Antibody Fv substitutions against a MoaD/ThiS family protein

The target is a MoaD/ThiS family protein from a Deltaproteobacteria bacterium.

Target sequence: MARVRVKLAGMIERRMVNQVYEEELEKELRLKELFERLDKKGGRSKRYFKQMLKLPIQPVLLINGEQSDLPEALEKVVKDGDEIALLMPMAGG

Starting Fv, numbered sequentially along each chain: VH: QVQLKESGPGLVAPSQSLSITCTVSGFSPTGYETHWVRQPPGKGLEWLGIIIHSVVFPYDSALMSRLSISKDNSKSQVFLKMNSLQSTDTAMYYCASQDIFSPGTLDYWGQGTLVTVSA VL: DVLMTQTPLSLPVSLGDQASISCRSSQILLDDDGNSQLEWYLQKPGQSPKLLIYKVSNRASGVPDRFSGSGSGTDFTLKISGVEAEDLGVYYCFQDSAFPFTFGGGTQLEIK

Here is the predicted structure of the unmutated complex.
């Protein structure tokens, strides 16, 4: 049983996404599987994780406060207490 | 214990630029988000922008061309820069931060730094 | 931009009274998950603002239970049961549902 928190933030197709998820995982999941699970919870028509990972500007992935490389980090096994943030850089300012 | 402190120029001439530094302690270096908020003397609060890690999210459209937000994670410092200052930019400038996983918004505030735009 | 309209602008009360402050947004504040993104802050004279209520109705840590928030859609209310002297100051609502994030104009709670 693993308890994890996920932050998703960014502008995707002119839509602001700013969400925190708290999940209890009954089995080991890789990060990509966790993101797929979270996308299914979001009403299915709004696959935010899938969309953010496909953007030409690579999002920032933080695992326990440290930046991790995409796509390689998607294969990492999620551990109990992990804090994960996927952040879309924005053109702005 | 979380602490935020703003440091700014005080008095600035019109048409010049300001730079304000928010020094953040009590969070892990990358585990917080920071907002900038200003308050003209005797008036209400105005949100200016947010940075999460190194990612900046949209400002008010009226300010976008004059304002930038950046961060130095190694120093736990967040910066606000604003150019083309006018007297209407005179305000108390605050930084406010929260853990990026906090359900609340603007949890911790600095004491503010007054910037006066005057000839 | 989302306009946040607070009423009243000034609210004189006697200590021990109930106070009610209204905040109306120019558009619905729900995110895609159906959560309303509205907060309340108190700014006492000479101080920085302090978070009271987040996501409409959740009290921040250390906030007395005489403070309660309610509302949905575009209409939100902060209520204070049994106003105390430390409650005096300016109250702001804030939306973090749509960029740019915006504050209401403020409501000054003061003694009659």
């Amino acid at each position: 049983m693993a308890r994890v928190r996920v932050k998703l933030a960014g502008m995707i197709e002119r839509r602001m996404v700013n969400q925190v998820y708290e999940e209890e995982l009954e089995k080991e999941l890789r990060l990509k599987e966790l993101f797929e699970r979270l996308d299914k919870k979001g009403g299915r028509s709004k696959r935010y994780f899938k969309q953010m990972l496909k953007l030409p500007i690579q999002p920032v992935l933080l695992i326990n406060g440290e930046q991790s490389d995409l796509p390689e980090a998607l294969e990492k096994v999620v551990k109990d207490g992990d804090e994960i943030a996927l952040l879309m850089p924005m053109a702005g300012g | 214990q979380v602490q935020l402190k703003e440091s700014g120029p005080g008095l600035v001439a019109p048409s010049q630029s300001l730079s304000i530094t928010c020094t953040v302690s009590g969070f892990s270096p990358t585990g917080y988000e920071t907002h900038w908020v200003r308050q003209p003397p005797g008036k209400g609060l105005e949100w200016l922008g947010i940075i999460i890690h190194s990612v900046v999210f949209p400002y008010d459209s009226a300010l976008m061309s004059r304002l930038s937000i950046s961060k130095d994670n190694s120093k736990s410092q967040v910066f606000l820069k604003m150019n083309s200052l006018q007297s209407t930019d005179t305000a108390m400038y605050y930084c406010a931060s929260q853990d990026i996983f906090s359900p609340g918004t603007l949890d911790y505030w600095g004491q503010g730094t007054l910037v006066t735009v005057s000839a | 931009d989302v306009l946040m309209t607070q009423t009243p602008l000034s609210l004189p009360v006697s200590l021990g009274d109930q106070a009610s402050i209204s905040c109306r947004s120019s558009q619905i504040l729900l995110d895609d998950d159906g959560n309303s993104q509205l907060e309340w802050y108190l700014q006492k004279p000479g101080q920085s603002p302090k978070l009271l209520i987040y996501k409409v109705s959740n009290r921040a840590s250390g906030v007395p239970d005489r403070f309660s928030g309610s509302g949905s859609g575009t209409d939100f209310t902060l209520k204070i049961s049994g106003v105390e002297a430390e409650d005096l100051g300016v109250y702001y609502c804030f939306q973090d549902s749509a960029f740019p994030f915006t504050f209401g104009g403020g409501t000054q709670l003061e003694i009659k």

All structures and outcomes here are predictions from a structural model, plausible but untested by experiment.

1. The first step is VH T30V in CDR-H1, where Thr30 rests against target Gly65 and hydrogen-bonds to its backbone. Predicted affinity is essentially unchanged, and the starting design remains the parent sequence. Val30 only grazes target Asn64, Gly65 and Glu83. The hydrogen bond may be worth little, or a new salt bridge from VL Asp32 to target Lys46 may offset its loss.

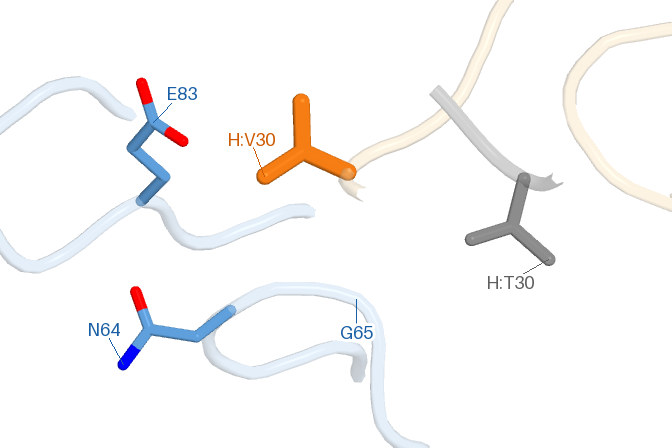
VH T30V near target Asn64, Gly65 and Glu83 (blue), with the old side chain (gray) overlaid on the pose of the new one (orange). Only one of the repeated predictions is pictured each time, with dashes for its possible hydrogen bonds; the text goes by what most predictions agree on, which may be fewer bonds.

2. VH F57V replaces a CDR-H2 ring that lies against target Ala9, Gly10 and Met16. The variant is expected to bind about as well as the parent sequence and is not kept. Val57 retains only the Met16 contact, which suggests that the ring adds little in this pose.

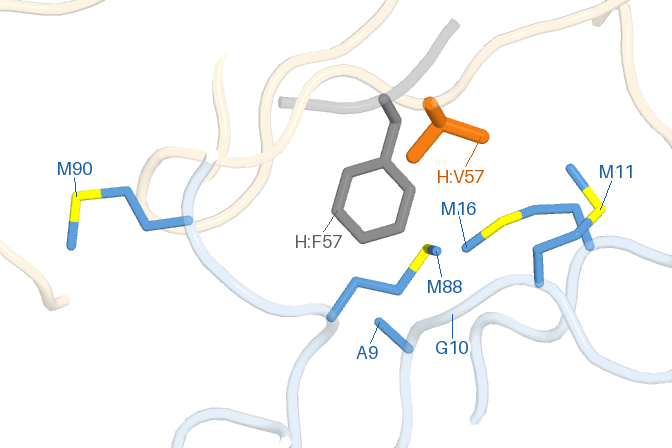
VH F57V with target Ala9, Gly10 and Met16.

3. VH F57M exchanges the same ring, on target Ala9, Gly10 and Met16, for a flexible side chain. No real change in binding is predicted, so Phe57 stays. Met57 reaches target Ala9, Met16, Leu87 and Met88. In this background, the position seems to accept hydrophobic residues of quite different shapes.

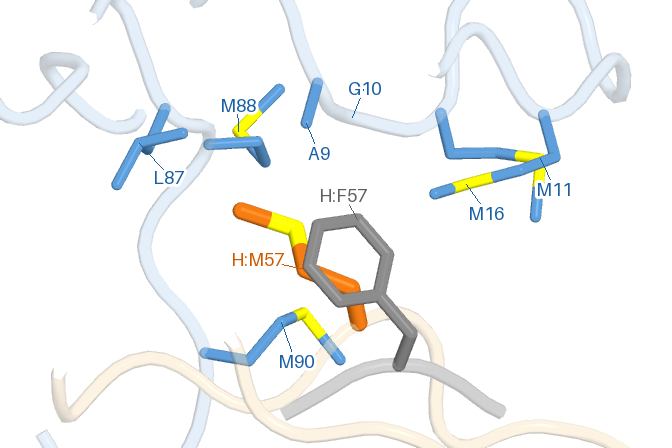
VH F57M with target Ala9, Met16, Leu87 and Met88.

4. VH H53Y alters a CDR-H2 histidine that contacts target Leu62. Predicted affinity increases greatly, and the variant becomes the parent sequence. Tyr53 keeps that contact and extends to target Gly65 and Ala85. The pose shifts, bringing VH Phe57 against target Pro89 and VH Ile100 against target Lys7. The larger, less polar ring probably covers this mostly nonpolar patch better, though the shift may also contribute.

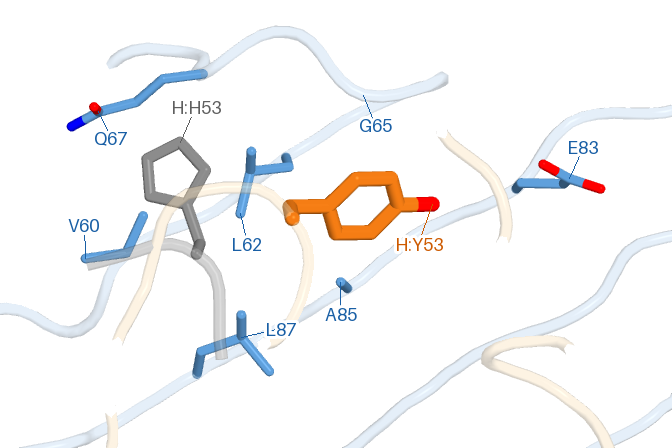
VH H53Y with target Leu62, Gly65 and Ala85.

5. This step combines VH V55A + VL D31G. Val55 sits against target Val60, Leu87 and Pro89, while Asp31 has a backbone hydrogen bond with target Lys46. The pair is predicted to weaken binding and is dropped. Ala55 only brushes target Met88, Pro89 and Met90, and Gly31 scarcely reaches target Gln19. The pose moves, and VH Tyr53 leaves target Gly65 and Ala85. Lost hydrophobic contact is a plausible cause, but so is a more flexible CDR-L1.

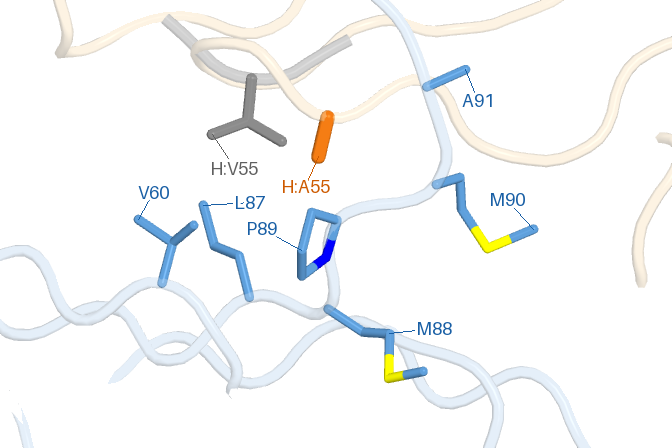
VH V55A with target Val60, Leu87 and Pro89.

6. In VH D99L + VL S97F, the outgoing Asp99 forms a salt bridge with target Arg5, and Ser97 lightly touches target Met16. The result is expected to be a stronger binder, and both substitutions are carried forward. Leu99 has no lasting target contact, and Phe97 only skims target Met16, Val17 and Asn18, so their own contacts do not explain the gain. The effect may be indirect, since VH Phe101 now meets target Ile84 and VL Asp31 meets target Gln19.

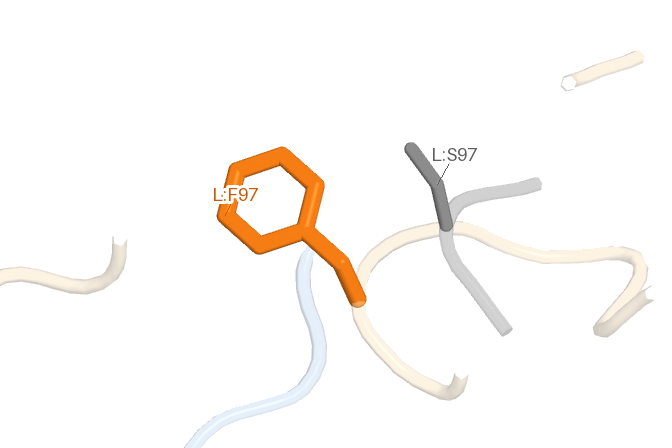
VL S97F, with no target residue near enough to be drawn.

7. Next comes VH S102N + VH G104P + VL D33R. Neither Ser102 nor Gly104 contacts the target consistently, while Asp33 pairs with target Lys41 but lies near the like charge of target Glu23. Together the substitutions are predicted to improve binding, and all three enter the parent sequence. Arg33 lies along target Tyr21 and Lys41 and hydrogen-bonds to the backbone of target Leu38. Pro104 rests on target Asn18, and Asn102 grazes target Arg5 and Val20. Relief of charge repulsion and a stiffer CDR-H3 could both help, but their shares cannot be separated.

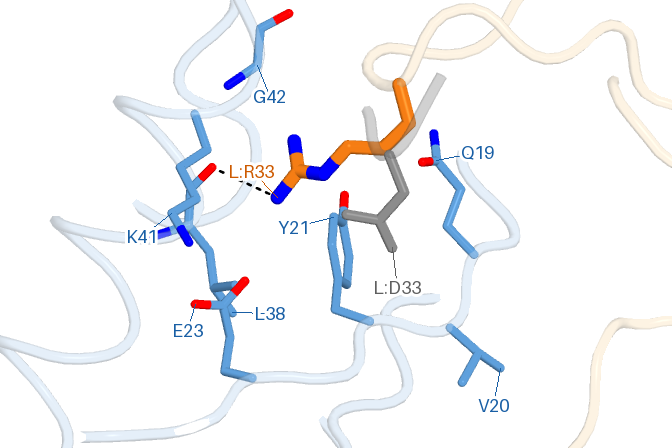
VL D33R with target Tyr21, Glu23, Leu38 and Lys41.

8. VH F57V is tried in the current background, where Phe57 touches target Ala9, Gly10, Leu87, Met88 and Pro89. Predicted affinity decreases sharply, and Phe57 is retained. Val57 contacts only target Met16, as in step 2, and the pose shifts. The ring now bridges two stretches of the target, which probably explains why a once neutral substitution has become costly.

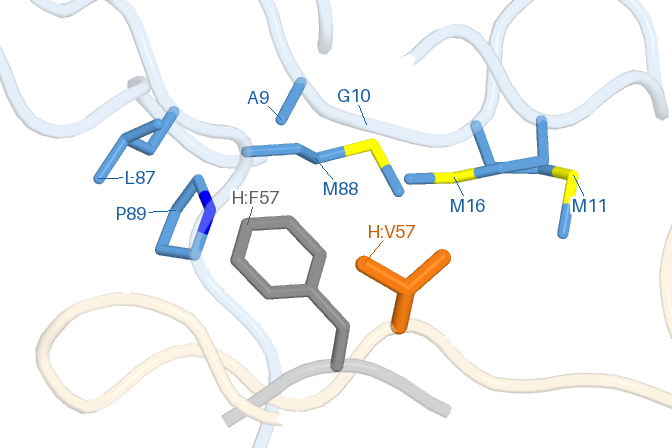
VH F57V with target Ala9, Gly10, Met16, Leu87, Met88 and Pro89.

9. VH Y53L puts an aliphatic side chain in place of the ring covering target Leu62, Gly65 and Ala85. This is predicted to impair binding severely, so the parent sequence stands. Leu53 contacts target Leu62 and Leu87 but misses Gly65 and Ala85, as histidine did. Hydrophobicity alone appears insufficient, and the reach and flat face of tyrosine are likely what matter.

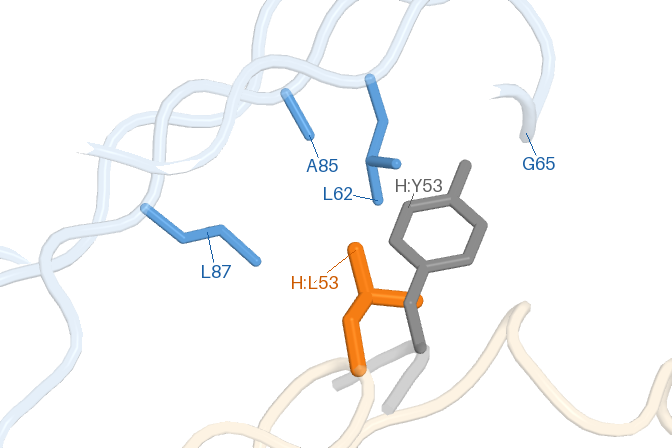
VH Y53L with target Leu62, Gly65, Ala85 and Leu87.

10. VH V56S + VH F101M + VL D31S changes three loops. Val56 just reaches target Pro89, and Asp31 leans on target Gln19. VH Phe101 nestles among target Arg5, Val6, Lys7, Glu83 and Ile84, with a backbone hydrogen bond to Arg5. The variant is expected to be a much weaker binder and is set aside. Met101 loses Val6, Ile84 and the hydrogen bond, Ser56 has no stable contact, and Ser31 makes only glancing ones. VL Arg33 also lets go of target Leu38 and Lys41. Removing the ring is a likely cause, although it is not tested alone.

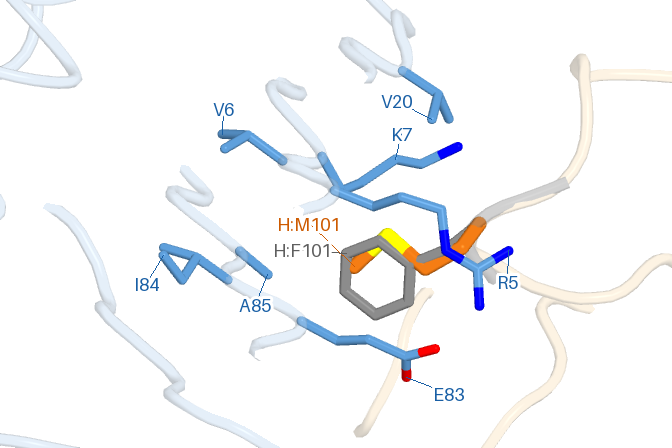
VH F101M with target Arg5, Val6, Lys7, Glu83 and Ile84.

11. VH F101S + N102A replaces that same ring between target Arg5, Lys7 and Glu83, along with an asparagine that brushes target Arg5 and Val20. A large decrease in affinity is predicted, and neither substitution is kept. Ser101 holds on to Arg5 alone, and Ala102 remains marginal. Given how little Asn102 touches, the result again points to the ring, though a role for the asparagine in loop shape is not excluded.

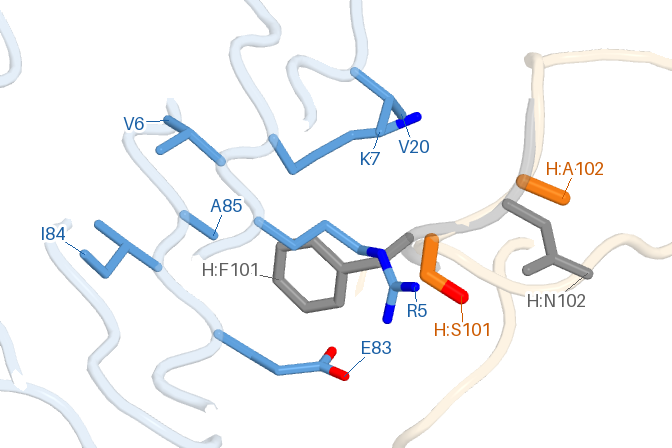
VH F101S + N102A with target Arg5, Lys7, Val20 and Glu83.

12. VL A98I + F99Y lies in CDR-L3, where Phe99 presses on target Met16 and Ala98 touches it faintly. Predicted affinity stays about level, leaving the parent sequence as it is. Ile98 contacts target Arg15, and Tyr99 stays on Met16 while adding a backbone-to-backbone hydrogen bond with it. The extra contacts may merely replace interactions with water.

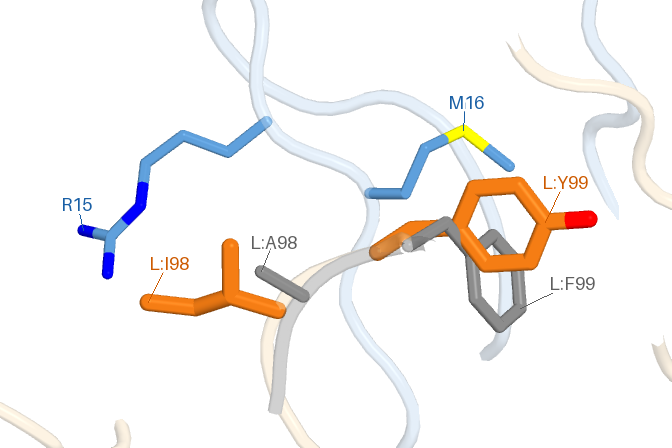
VL A98I + F99Y with target Arg15 and Met16.

13. VH V55F enlarges the valine seated against target Val60, Leu87 and Pro89. It is predicted to weaken binding greatly and is not adopted. Phe55 touches the same residues, but the pose shifts: VH Ile52 loses target Leu87, and VH Tyr53 loses target Gly65 and Ala85. The ring probably takes up too much room for its neighbours to stay in place.

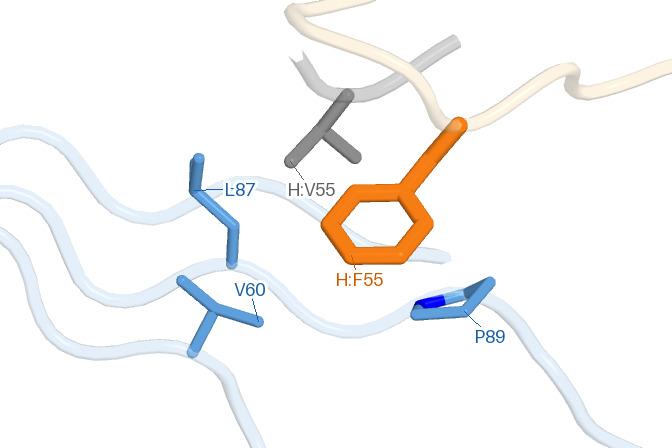
VH V55F with target Val60, Leu87 and Pro89.

14. VH E33D + Y53L shortens the glutamate that forms a salt bridge with target Lys7 and replaces the tyrosine on target Leu62, Gly65 and Ala85. A far weaker binder is expected, and the parent sequence is unchanged. VH Asp33 makes no persistent contact, while Leu53 sits as it does in step 9. Since Y53L alone carries a large predicted penalty, this pair says little about E33D.

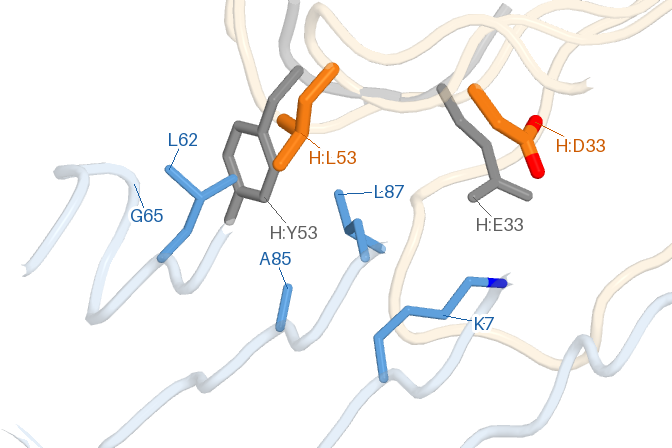
VH E33D + Y53L with target Lys7, Leu62, Gly65, Ala85 and Leu87.

15. VH E33D alone changes the salt-bridge partner of target Lys7 while keeping its charge. Predicted affinity decreases, so Glu33 stays. The aspartate again fails to engage the target, probably because it is one methylene too short. VL Asp31 and Asp32 also lose contacts with target Gln19 and Tyr21, respectively, but similar losses accompany several unrelated substitutions.

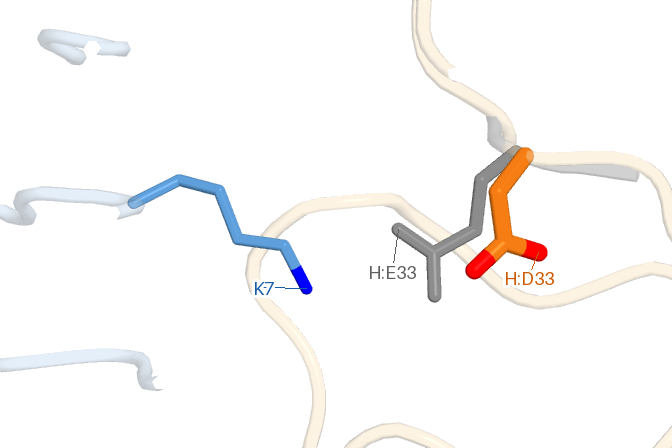
VH E33D with target Lys7.

The best design is the one from step 7, carrying VH H53Y + D99L + S102N + G104P and VL D33R + S97F. It is predicted to bind far more strongly than the starting Fv, and its interface is modelled with confidence.

Final sequence: VH: QVQLKESGPGLVAPSQSLSITCTVSGFSPTGYETHWVRQPPGKGLEWLGIIIYSVVFPYDSALMSRLSISKDNSKSQVFLKMNSLQSTDTAMYYCASQLIFNPPTLDYWGQGTLVTVSA VL: DVLMTQTPLSLPVSLGDQASISCRSSQILLDDRGNSQLEWYLQKPGQSPKLLIYKVSNRASGVPDRFSGSGSGTDFTLKISGVEAEDLGVYYCFQDFAFPFTFGGGTQLEIK

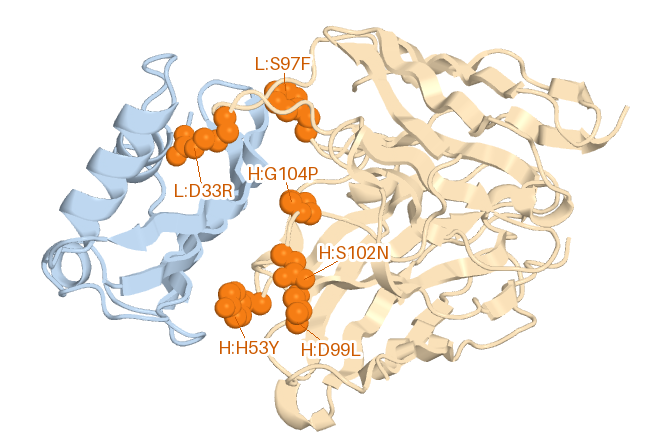
The final complex, with the target in pale blue, the Fv in pale orange and the side chains that differ from the start as orange spheres.

Against this target, the predictions favor a closely fitted, hydrophobic CDR-H2. VH Tyr53, the clearest single gain, covers target Leu62, Gly65 and Ala85. A compact valine suits VH position 55 against target Val60, Leu87 and Pro89, and VH Phe57 spans from target Ala9 to Pro89. Around target Lys7, they favor the full length of glutamate at VH position 33 and, on evidence from combined substitutions only, an aromatic ring at VH position 101. VH Leu99 with VL Phe97 is favored as a group, as is VL Arg33 with VH Asn102 and Pro104.

The predictions argue against leucine at VH position 53, a bulky ring at 55, a shorter acid at 33 and, in the final pose, valine at 57. Shrinking VH Val55 or Phe101 also looks unfavorable, while enlarging VL positions 98 and 99 together brings no predicted benefit. A substitution that looks neutral in one pose is worth checking again once the pose has moved.